Mutating a minibinder against a Clostridium four helix bundle protein

A serine, small and polar among isoleucine, leucine and alanine neighbours, marks the binding site on this target, a four helix bundle protein from Clostridium. The site is helical and also carries asparagines, lysines and glutamates. All structures and binding effects here, however plausible, are computed rather than measured.

Target sequence: MKTVNIREKLDVKKIEERLDKLKNFRELTAYKIALEEFYAKLYVILSELPFYEQYGIFDQCSRSAESILANLSEGTQSLYPKTAINFYSIALATANETQCWLDIMLVKKYFSSEDEYYQLNDLLEQVKKLIIYYIKDLIREIEL

The starting minibinder, 81 residues long: GEYLSAAEIREIAIDGLEEVGASDAQIEAVRTGDYSGLSPEEEYAAVFLLAAVYHAANEPSDESERVVENAIRDVRELRDR

Predicted structure:
């Protein structure tokens, strides 16, 4: 196995500057909304789906929603702006997928009312807008 | 090398916007980095596409290509409203 000399590839000053800017992902507004409001509400609804959805909508929608959270966490903790952009762009694409599952659930009448659908969709749109804000800052940083 | 400059990445995103018939304001915003004249929805779609192209340039893969396709679809759907 080829050994890489990490010390020769590290720019310590740049790493220290990036570490100073890192934030606890739990304090990220997009993460709080996505976990505490969106995911918490979605999971209750998913848990009430018919049994035959266990390996269908329940499995796929919950995984998609959880992936948004994971990518937000990874993006927030990334040492390099380009890496953070990758995670955030995936989070946006995954948010679109999750909204597709919400639309399917609406068609199949799995919400108690259309209000449940709109509440969830509005929360996810808030998350997406915040991610866009983070991306704009990262691109500006890369292009300096 | 496969290194793309920031300018080349922006041009790729602009080409995508032009192909799907995005507004001149949206295209100019990506060119300049000034999104202040766009609706929130226009800004979202433009910035998402630019981020997706950065991702594909950084890590060319089936996944990054799907993210670009997703971003293009968002722009097209916004235009069609």
């Amino acid at each position: 196995m080829k050994t890489v000399n990490i010390r020769e590839k590290l720019d310590v000053k740049k790493i220290e500057e990036r570490l100073d800017k890192l934030k606890n992902f739990r304090e990220l507004t997009a993460y709080k909304i996505a976990l505490e409001e969106f995911y918490a509400k979605l999971y209750v609804i998913l848990s009430e789906l018919p049994f035959y959805e266990q390996y269908g909508i329940f499995d796929q929608c919950s995984r998609s929603a959880e992936s948004i959270l994971a990518n937000l966490s990874e993006g927030t903790q990334s040492l390099y702006p380009k890496t953070a952009i990758n995670f955030y762009s995936i989070a946006l694409a995954t948010a679109n997928e999750t909204q597709c599952w919400l639309d399917i659930m609406l068609v199949k009448k799995y919400f108690s009312s259309e209000d449940e659908y709109y509440q969830l969709n509005d929360l996810l749109e808030q998350v997406k807008k915040l991610i866009i804000y983070y991306i704009k800052d990262l691109i500006r940083e890369i292009e300096l | 090398g496969e290194y793309l400059s920031a300018a080349e990445i922006r041009e790729i995103a602009i080409d995508g916007l032009e192909e799907v018939g995005a507004s001149d304001a949206q295209i100019e915003a990506v060119r300049t980095g000034d999104y202040s004249g766009l609706s929130p929805e226009e800004e979202y779609a433009a910035v998402f596409l630019l981020a997706a192209v950065y991702h594909a340039a950084n890590e060319p893969s089936d996944e990054s290509e799907r993210v670009v396709e997703n971003a293009i679809r968002d722009v097209r759907e916004l235009r069609d409203r």

Each mutant is made from the template, meaning the best design so far, and mutations are always in the binder.

1. Asp74, which hydrogen-bonds to target Asn96 from helix 4, goes to Tyr. This is predicted to diminish binding. No reliable pose emerges; perhaps the ring is too bulky for this polar contact.

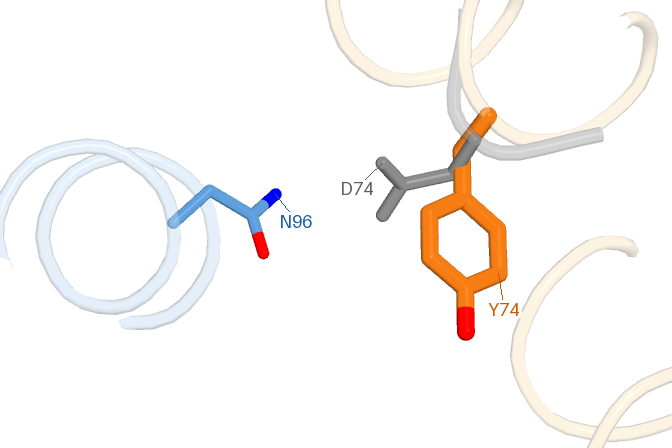
Asp74 to Tyr beside target Asn96, with the old side chain gray, the new one orange and target residues blue. Dashes in these pictures mark polar contacts in a single prediction; only those that persist from model to model count as bonds in the text.

2. Asn58 to Leu changes a helix 3 residue that rests on target Lys82 and hydrogen-bonds to Asn86. The modelled interface deteriorates. The binder's placement becomes uncertain, and a hydrophobic side chain probably suits these polar neighbours poorly.

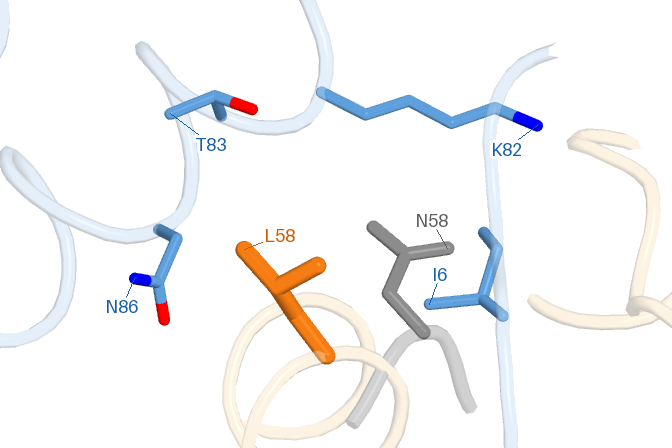
Asn58 to Leu near target Lys82, Thr83 and Asn86.

3. Val20 to Asn alters a helix 1 position with no stable target contact. The mutation is predicted to boost binding greatly, and this mutant becomes the template. Asn20 makes no stable contact either, so the contacts do not explain the gain.

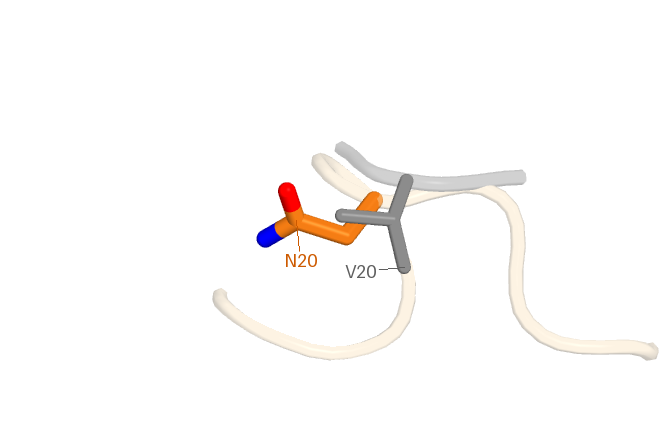
Val20 to Asn, with no target residue near enough to draw.

4. Phe48 to Tyr, Ala51 to Asn and Glu59 to Leu come together. On helix 3, Phe48 covers target Ser89, Leu92 and Ala93, and Ala51 meets target Ile135; the loop residue Glu59 hydrogen-bonds to target Asn86. The modelled interface deteriorates sharply, leaving no dependable pose. Burying polar groups or losing the hydrogen bond could each be responsible.

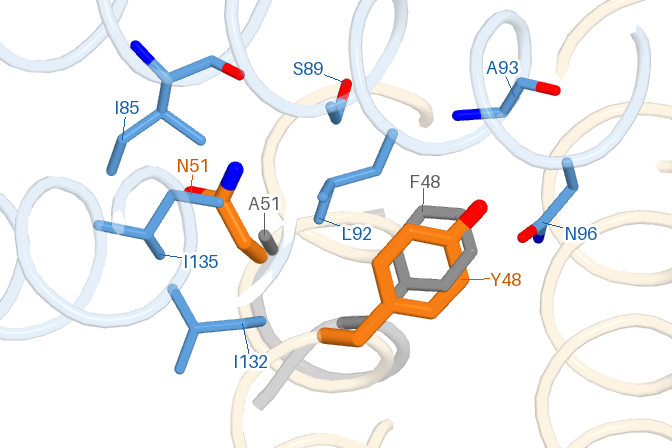
Phe48 to Tyr and Ala51 to Asn, laid onto the template's pose near target Ser89, Leu92, Ala93 and Ile135.

5. His55 goes to Phe, Asn58 to Glu and Asp74 to Gln. His55, on helix 3, lies against target Asn86 and Ile90 and hydrogen-bonds to Ser89; the other two meet target Lys82 and Asn96, respectively. The modelled interface improves, and all three enter the template. Phe55 keeps the packing without the hydrogen bond, Glu58 stays on Lys82, and Gln74 only grazes Asn96. Binder Glu43 gains contact with target Ile132, and binder Tyr44 a hydrogen bond to Asn96. A phenyl ring may suit Ile90 better, but the credit cannot be assigned.

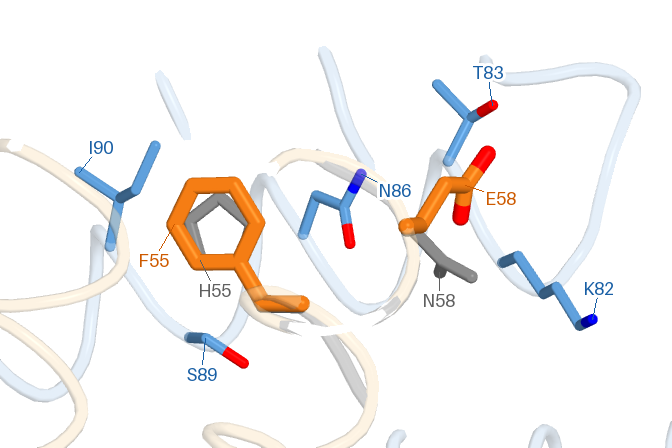
His55 to Phe and Asn58 to Glu near target Lys82, Asn86, Ser89 and Ile90.

6. Helix 3 takes Glu43 to Tyr, Val47 to Ile and Leu50 to Phe. Glu43 touches target Ile132 and forms a salt bridge with Lys136, Val47 nestles against target Ile132, Ile135 and Lys136, and Leu50 meets target Ile139. Predicted binding diminishes greatly, with no trustworthy pose. Crowding and the lost charge pair are both plausible causes.

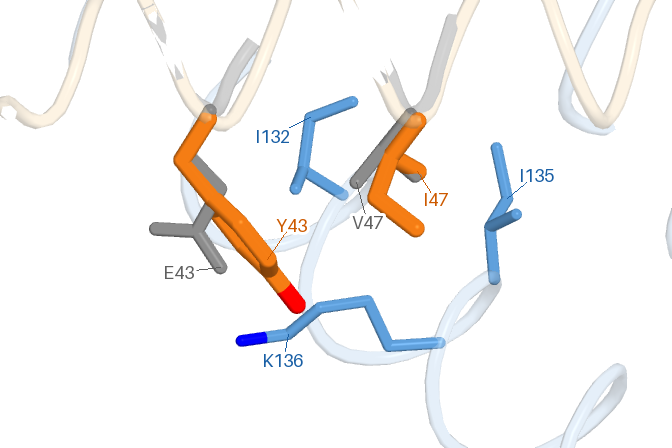
Glu43 to Tyr and Val47 to Ile, laid onto the template's pose beside target Ile132, Ile135 and Lys136.

7. Glu43 to Lys, alone, reverses the charge facing target Lys136. The modelled interface deteriorates severely. The binder cannot be placed with confidence, probably because repulsion replaces a salt bridge. Both replacements tried here remove the acid, which suggests that the charge matters.

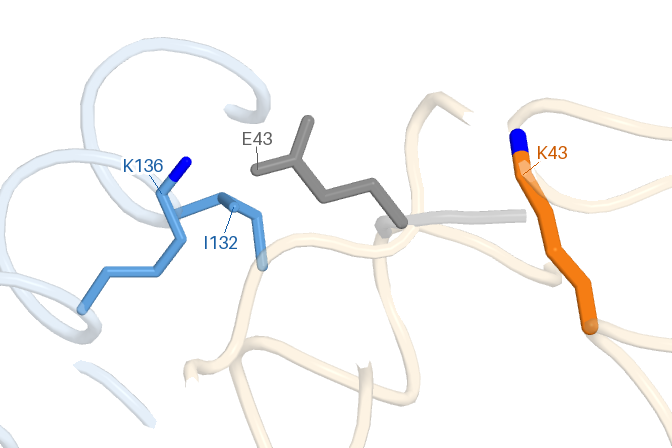
Glu43 to Lys, laid onto the template's pose beside target Ile132 and Lys136.

8. Ala6 goes to Pro, Arg10 to Glu and Glu63 to Tyr. On helix 1, Ala6 touches target Glu143 and Arg10 forms a salt bridge with it; Glu63, on helix 4, rests on target Ile90. The set is predicted to diminish binding. Pro6 merely brushes target Ile142, Glu10 has no lasting contact, and Tyr63 stays on Ile90. Binder Phe55 gains target Ser89, while binder Val67 loses Ile90. The broken salt bridge is one likely contributor.

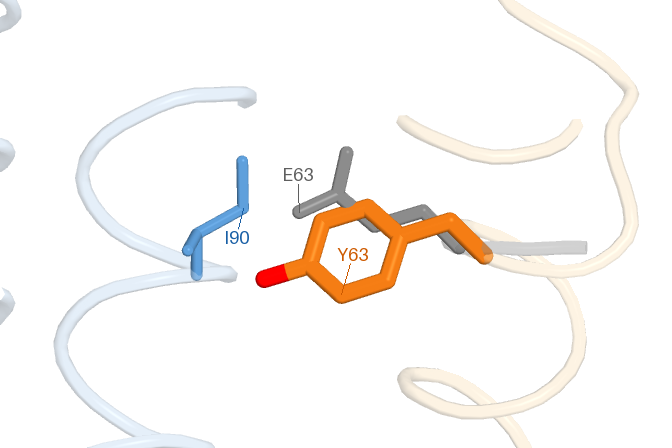
Glu63 to Tyr beside target Ile90.

9. Ala6 to Met and Gly33 to Asn accompany Ala51 to Tyr. Ala6 meets target Glu143, the loop residue Gly33 grazes target Arg140, and Ala51 touches target Ile135 while its backbone hydrogen-bonds to Ser89. The modelled interface deteriorates greatly, and no convincing pose remains. Both mutants that enlarge Ala51 fare badly, hinting at tight space, though neither isolates it.

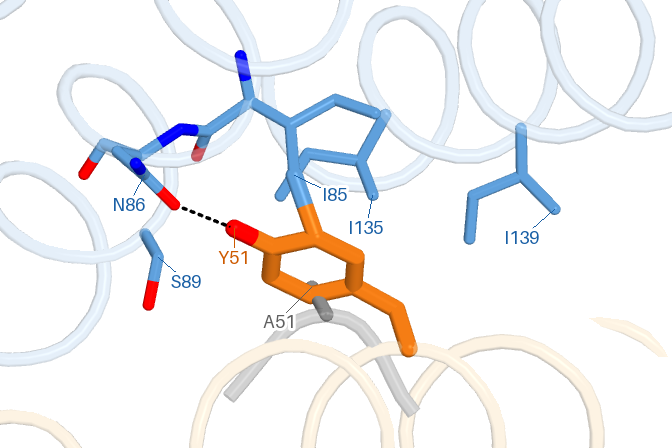
Ala51 to Tyr among target Ile85, Ser89, Ile135 and Ile139.

10. Tyr44 to Glu replaces a helix 3 ring that lies on target Leu92, Lys128 and Ile132 and hydrogen-bonds to Asn96. This is predicted to boost binding and is carried forward. Glu44 still touches Lys128 and Ile132 and now forms a salt bridge with the lysine, while binder Gln74 gains a hydrogen bond to Asn96. These gains apparently outweigh the lost ring contacts and the like charge of nearby target Glu125.

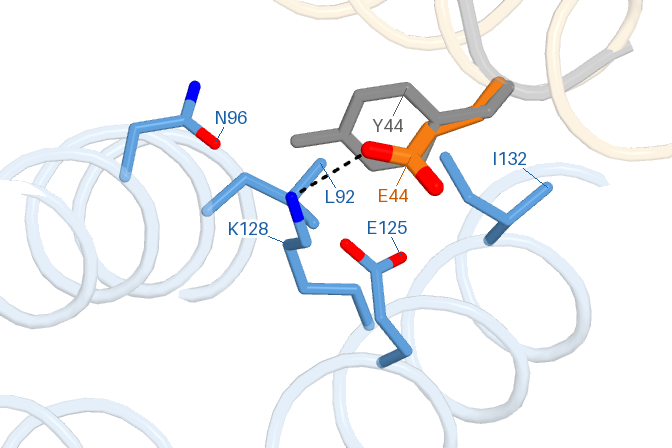
Tyr44 to Glu near target Leu92, Asn96, Glu125, Lys128 and Ile132.

11. Glu44 to Asp shortens the acid paired with target Lys128. The modelled interface deteriorates. Asp44 pairs with target Lys129 instead, still touching Ile132 and still near Glu125. Binder Glu43 also pairs with Lys129 but leaves Ile132, and binder Glu58 gains a hydrogen bond to target Asn86. Reaching Lys128 seems to matter, beyond simply carrying a negative charge.

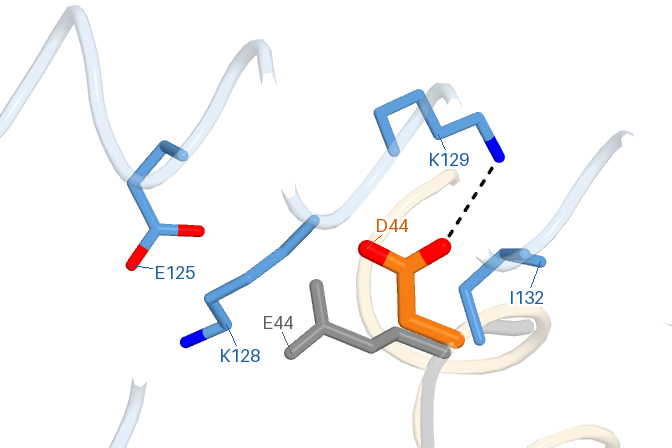
Glu44 to Asp near target Glu125, Lys128, Lys129 and Ile132.

12. Tyr35 goes to Val, Ala52 to Gln and Glu63 to Asn. Tyr35 leans on target Lys136 from a loop, Ala52 skims target Ser89 from helix 3, and Glu63 meets target Ile90. Predicted binding diminishes steeply, and the pose is unresolved. Losing the ring may contribute, but the three effects cannot be separated.

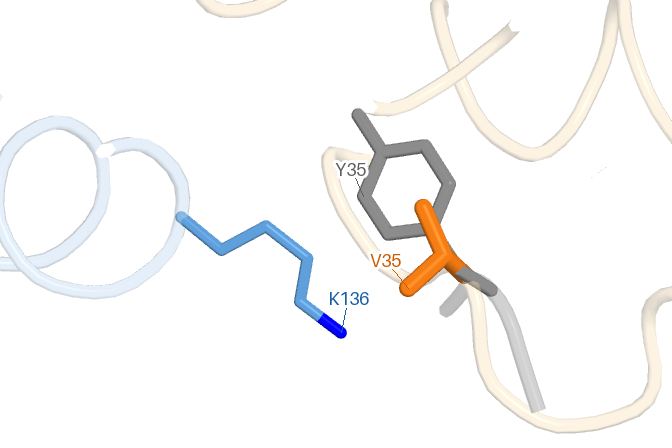
Tyr35 to Val, laid onto the template's pose beside target Lys136.

13. Pro40 to Ser, Glu63 to Gln and Asn70 to Val are combined. Pro40, on helix 3, brushes target Lys129; on helix 4, Glu63 meets target Ile90, and Asn70 touches target Ala93 and hydrogen-bonds to Asn96. Predicted binding is about unchanged, so the template stays. Ser40 and Gln63 keep the old contacts, and Val70 lies against both Ala93 and Asn96, so preserved packing may be enough.

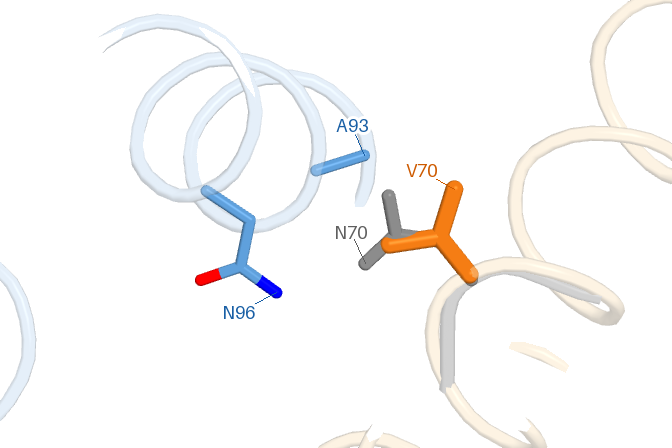
Asn70 to Val beside target Ala93 and Asn96.

14. Val67 to Phe enlarges a helix 4 residue seated on target Ser89, Ile90 and Ala93. The modelled interface deteriorates sharply. Phe67 keeps those partners and binder Tyr54 gains target Lys82, but binder Glu43, Glu44 and Phe48 lose their packing against target Lys136, Lys128 and Ser89, respectively. The ring probably wedges helix 3 out of position.

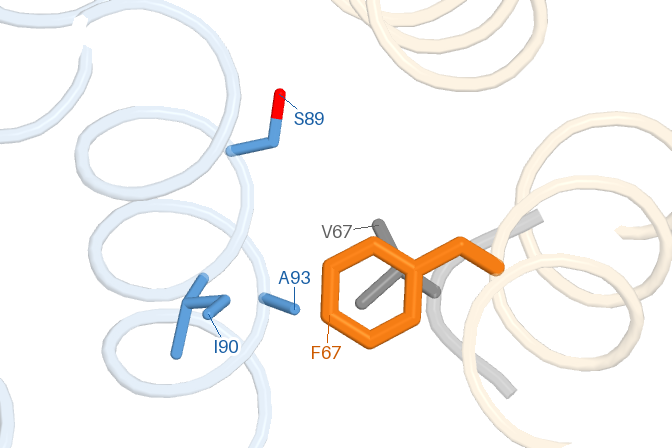
Val67 to Phe against target Ser89, Ile90 and Ala93.

15. Glu44 goes to Asp, Phe48 to Leu and Glu63 to Leu. Their target partners are Lys128 and Ile132 for the first, Ser89, Leu92 and Ala93 for the second, and Ile90 for the third. The combination is predicted to diminish binding greatly, and gives no reliable pose. Asp44 alone costs less, so one or both leucines probably add to the loss.

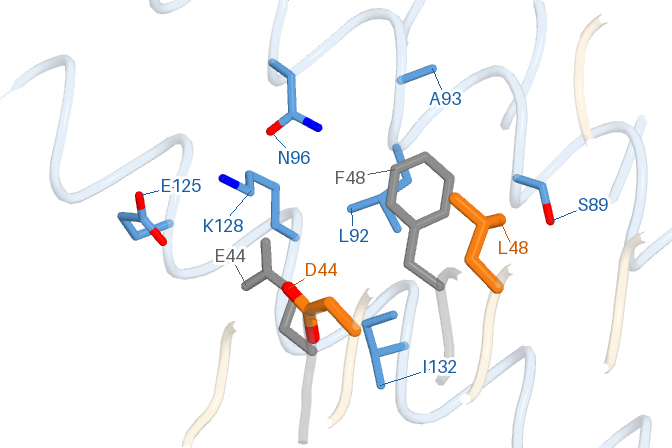
Glu44 to Asp and Phe48 to Leu near target Ser89, Leu92, Ala93, Lys128 and Ile132.

16. Glu58 to Asn restores the starting residue against target Lys82. The modelled interface holds roughly steady, and the template keeps Glu58. Asn58 touches the same lysine, suggesting that a polar side chain suffices and that the gain in mutant 5 owes more to its other mutations.

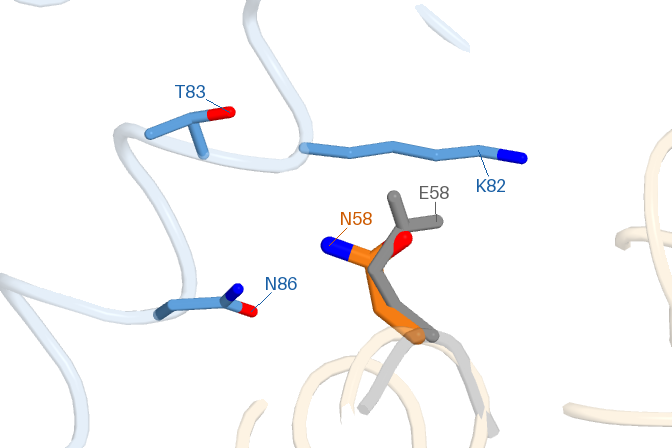
Glu58 to Asn near target Lys82, Thr83 and Asn86.

17. Asn70 to Val, now alone, replaces the side chain that touches target Ala93 and hydrogen-bonds to Asn96. Predicted binding hardly moves, and the template is retained. Val70 rests against both residues, so the hydrogen bond appears dispensable, as in mutant 13.

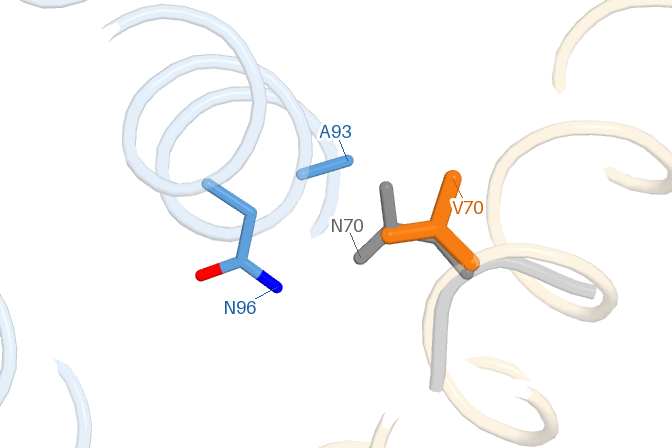
Asn70 to Val near target Ala93 and Asn96.

18. Val67 to Ser puts a small polar residue where valine contacts target Ser89, Ile90 and Ala93. The modelled interface deteriorates severely. Ser67 only grazes Ser89, and binder Glu43, Glu44 and Phe48 lose the same packing as in mutant 14. Valine seems to act as a hydrophobic spacer whose size helps seat the neighbouring helix.

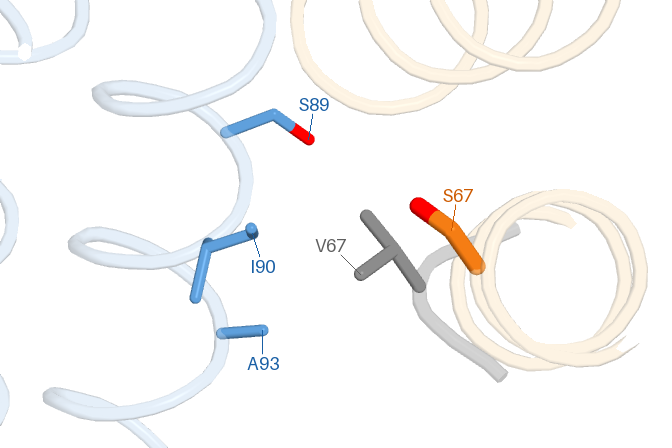
Val67 to Ser beside target Ser89, Ile90 and Ala93.

19. Tyr35 to Gln exchanges the loop's ring, which lies against target Lys136, for a flexible amide. This is predicted to diminish binding greatly. Gln35 scarcely reaches the lysine. A broad ring probably supports the lysine's hydrocarbon stem, which also fits mutant 12.

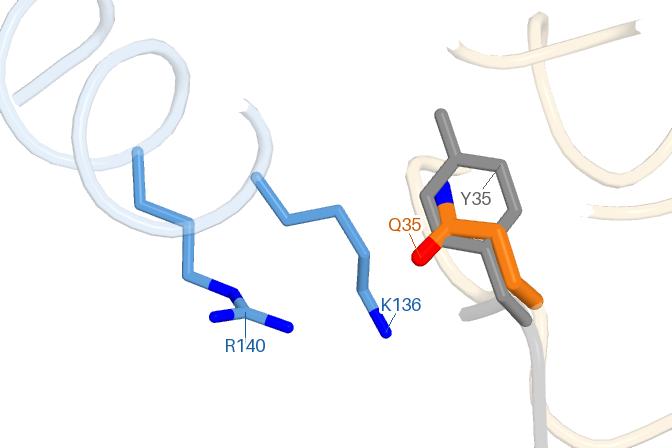
Tyr35 to Gln near target Lys136 and Arg140.

The best design is mutant 10, predicted to bind far better than the start and modelled with a confident interface. It carries Val20 to Asn, Tyr44 to Glu, His55 to Phe, Asn58 to Glu and Asp74 to Gln.

Final sequence: GEYLSAAEIREIAIDGLEENGASDAQIEAVRTGDYSGLSPEEEEAAVFLLAAVYFAAEEPSDESERVVENAIRQVRELRDR

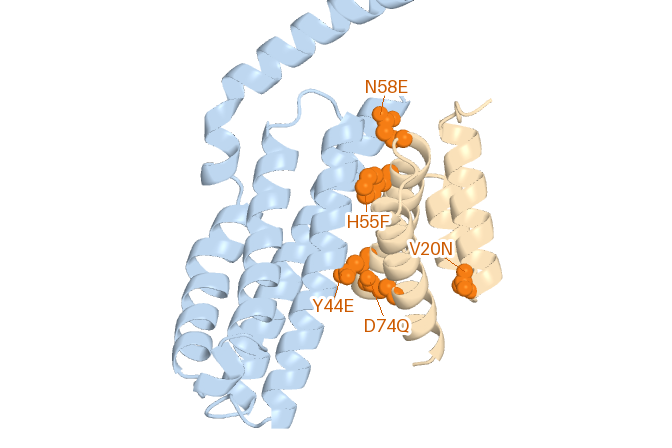
The final complex, with the target pale blue, the binder pale orange and side chains that differ from the start as orange spheres.

The predictions favor a closely fitted hydrophobic centre. Binder Val47, Leu50, Ala51 and Tyr54 follow the target's stripe of Ile132, Ile135, Ile139 and Ile142, while binder Phe48, Phe55 and Val67 cover the patch around target Ser89, Ile90 and Ala93. The evidence is clearest for a compact hydrophobic residue at 67; the others change only in combinations or, for Tyr54, not at all.

Around that centre, they favor partners for the target's charges: an acid at 43 and an aromatic ring at 35 for Lys136, glutamate's full reach at 44 for Lys128, and possibly arginine at 10 for Glu143. Binder position 58 accepts Asn or Glu, and 70 accepts Asn or Val. Asn20 is strongly favored despite having no stable target contact. The changes to avoid, by these predictions, are a positive charge at 43, a shorter acid at 44, loss of the ring at 35, Phe or Ser at 67, Leu at 58, Tyr at 74 and, more tentatively, added bulk at 51.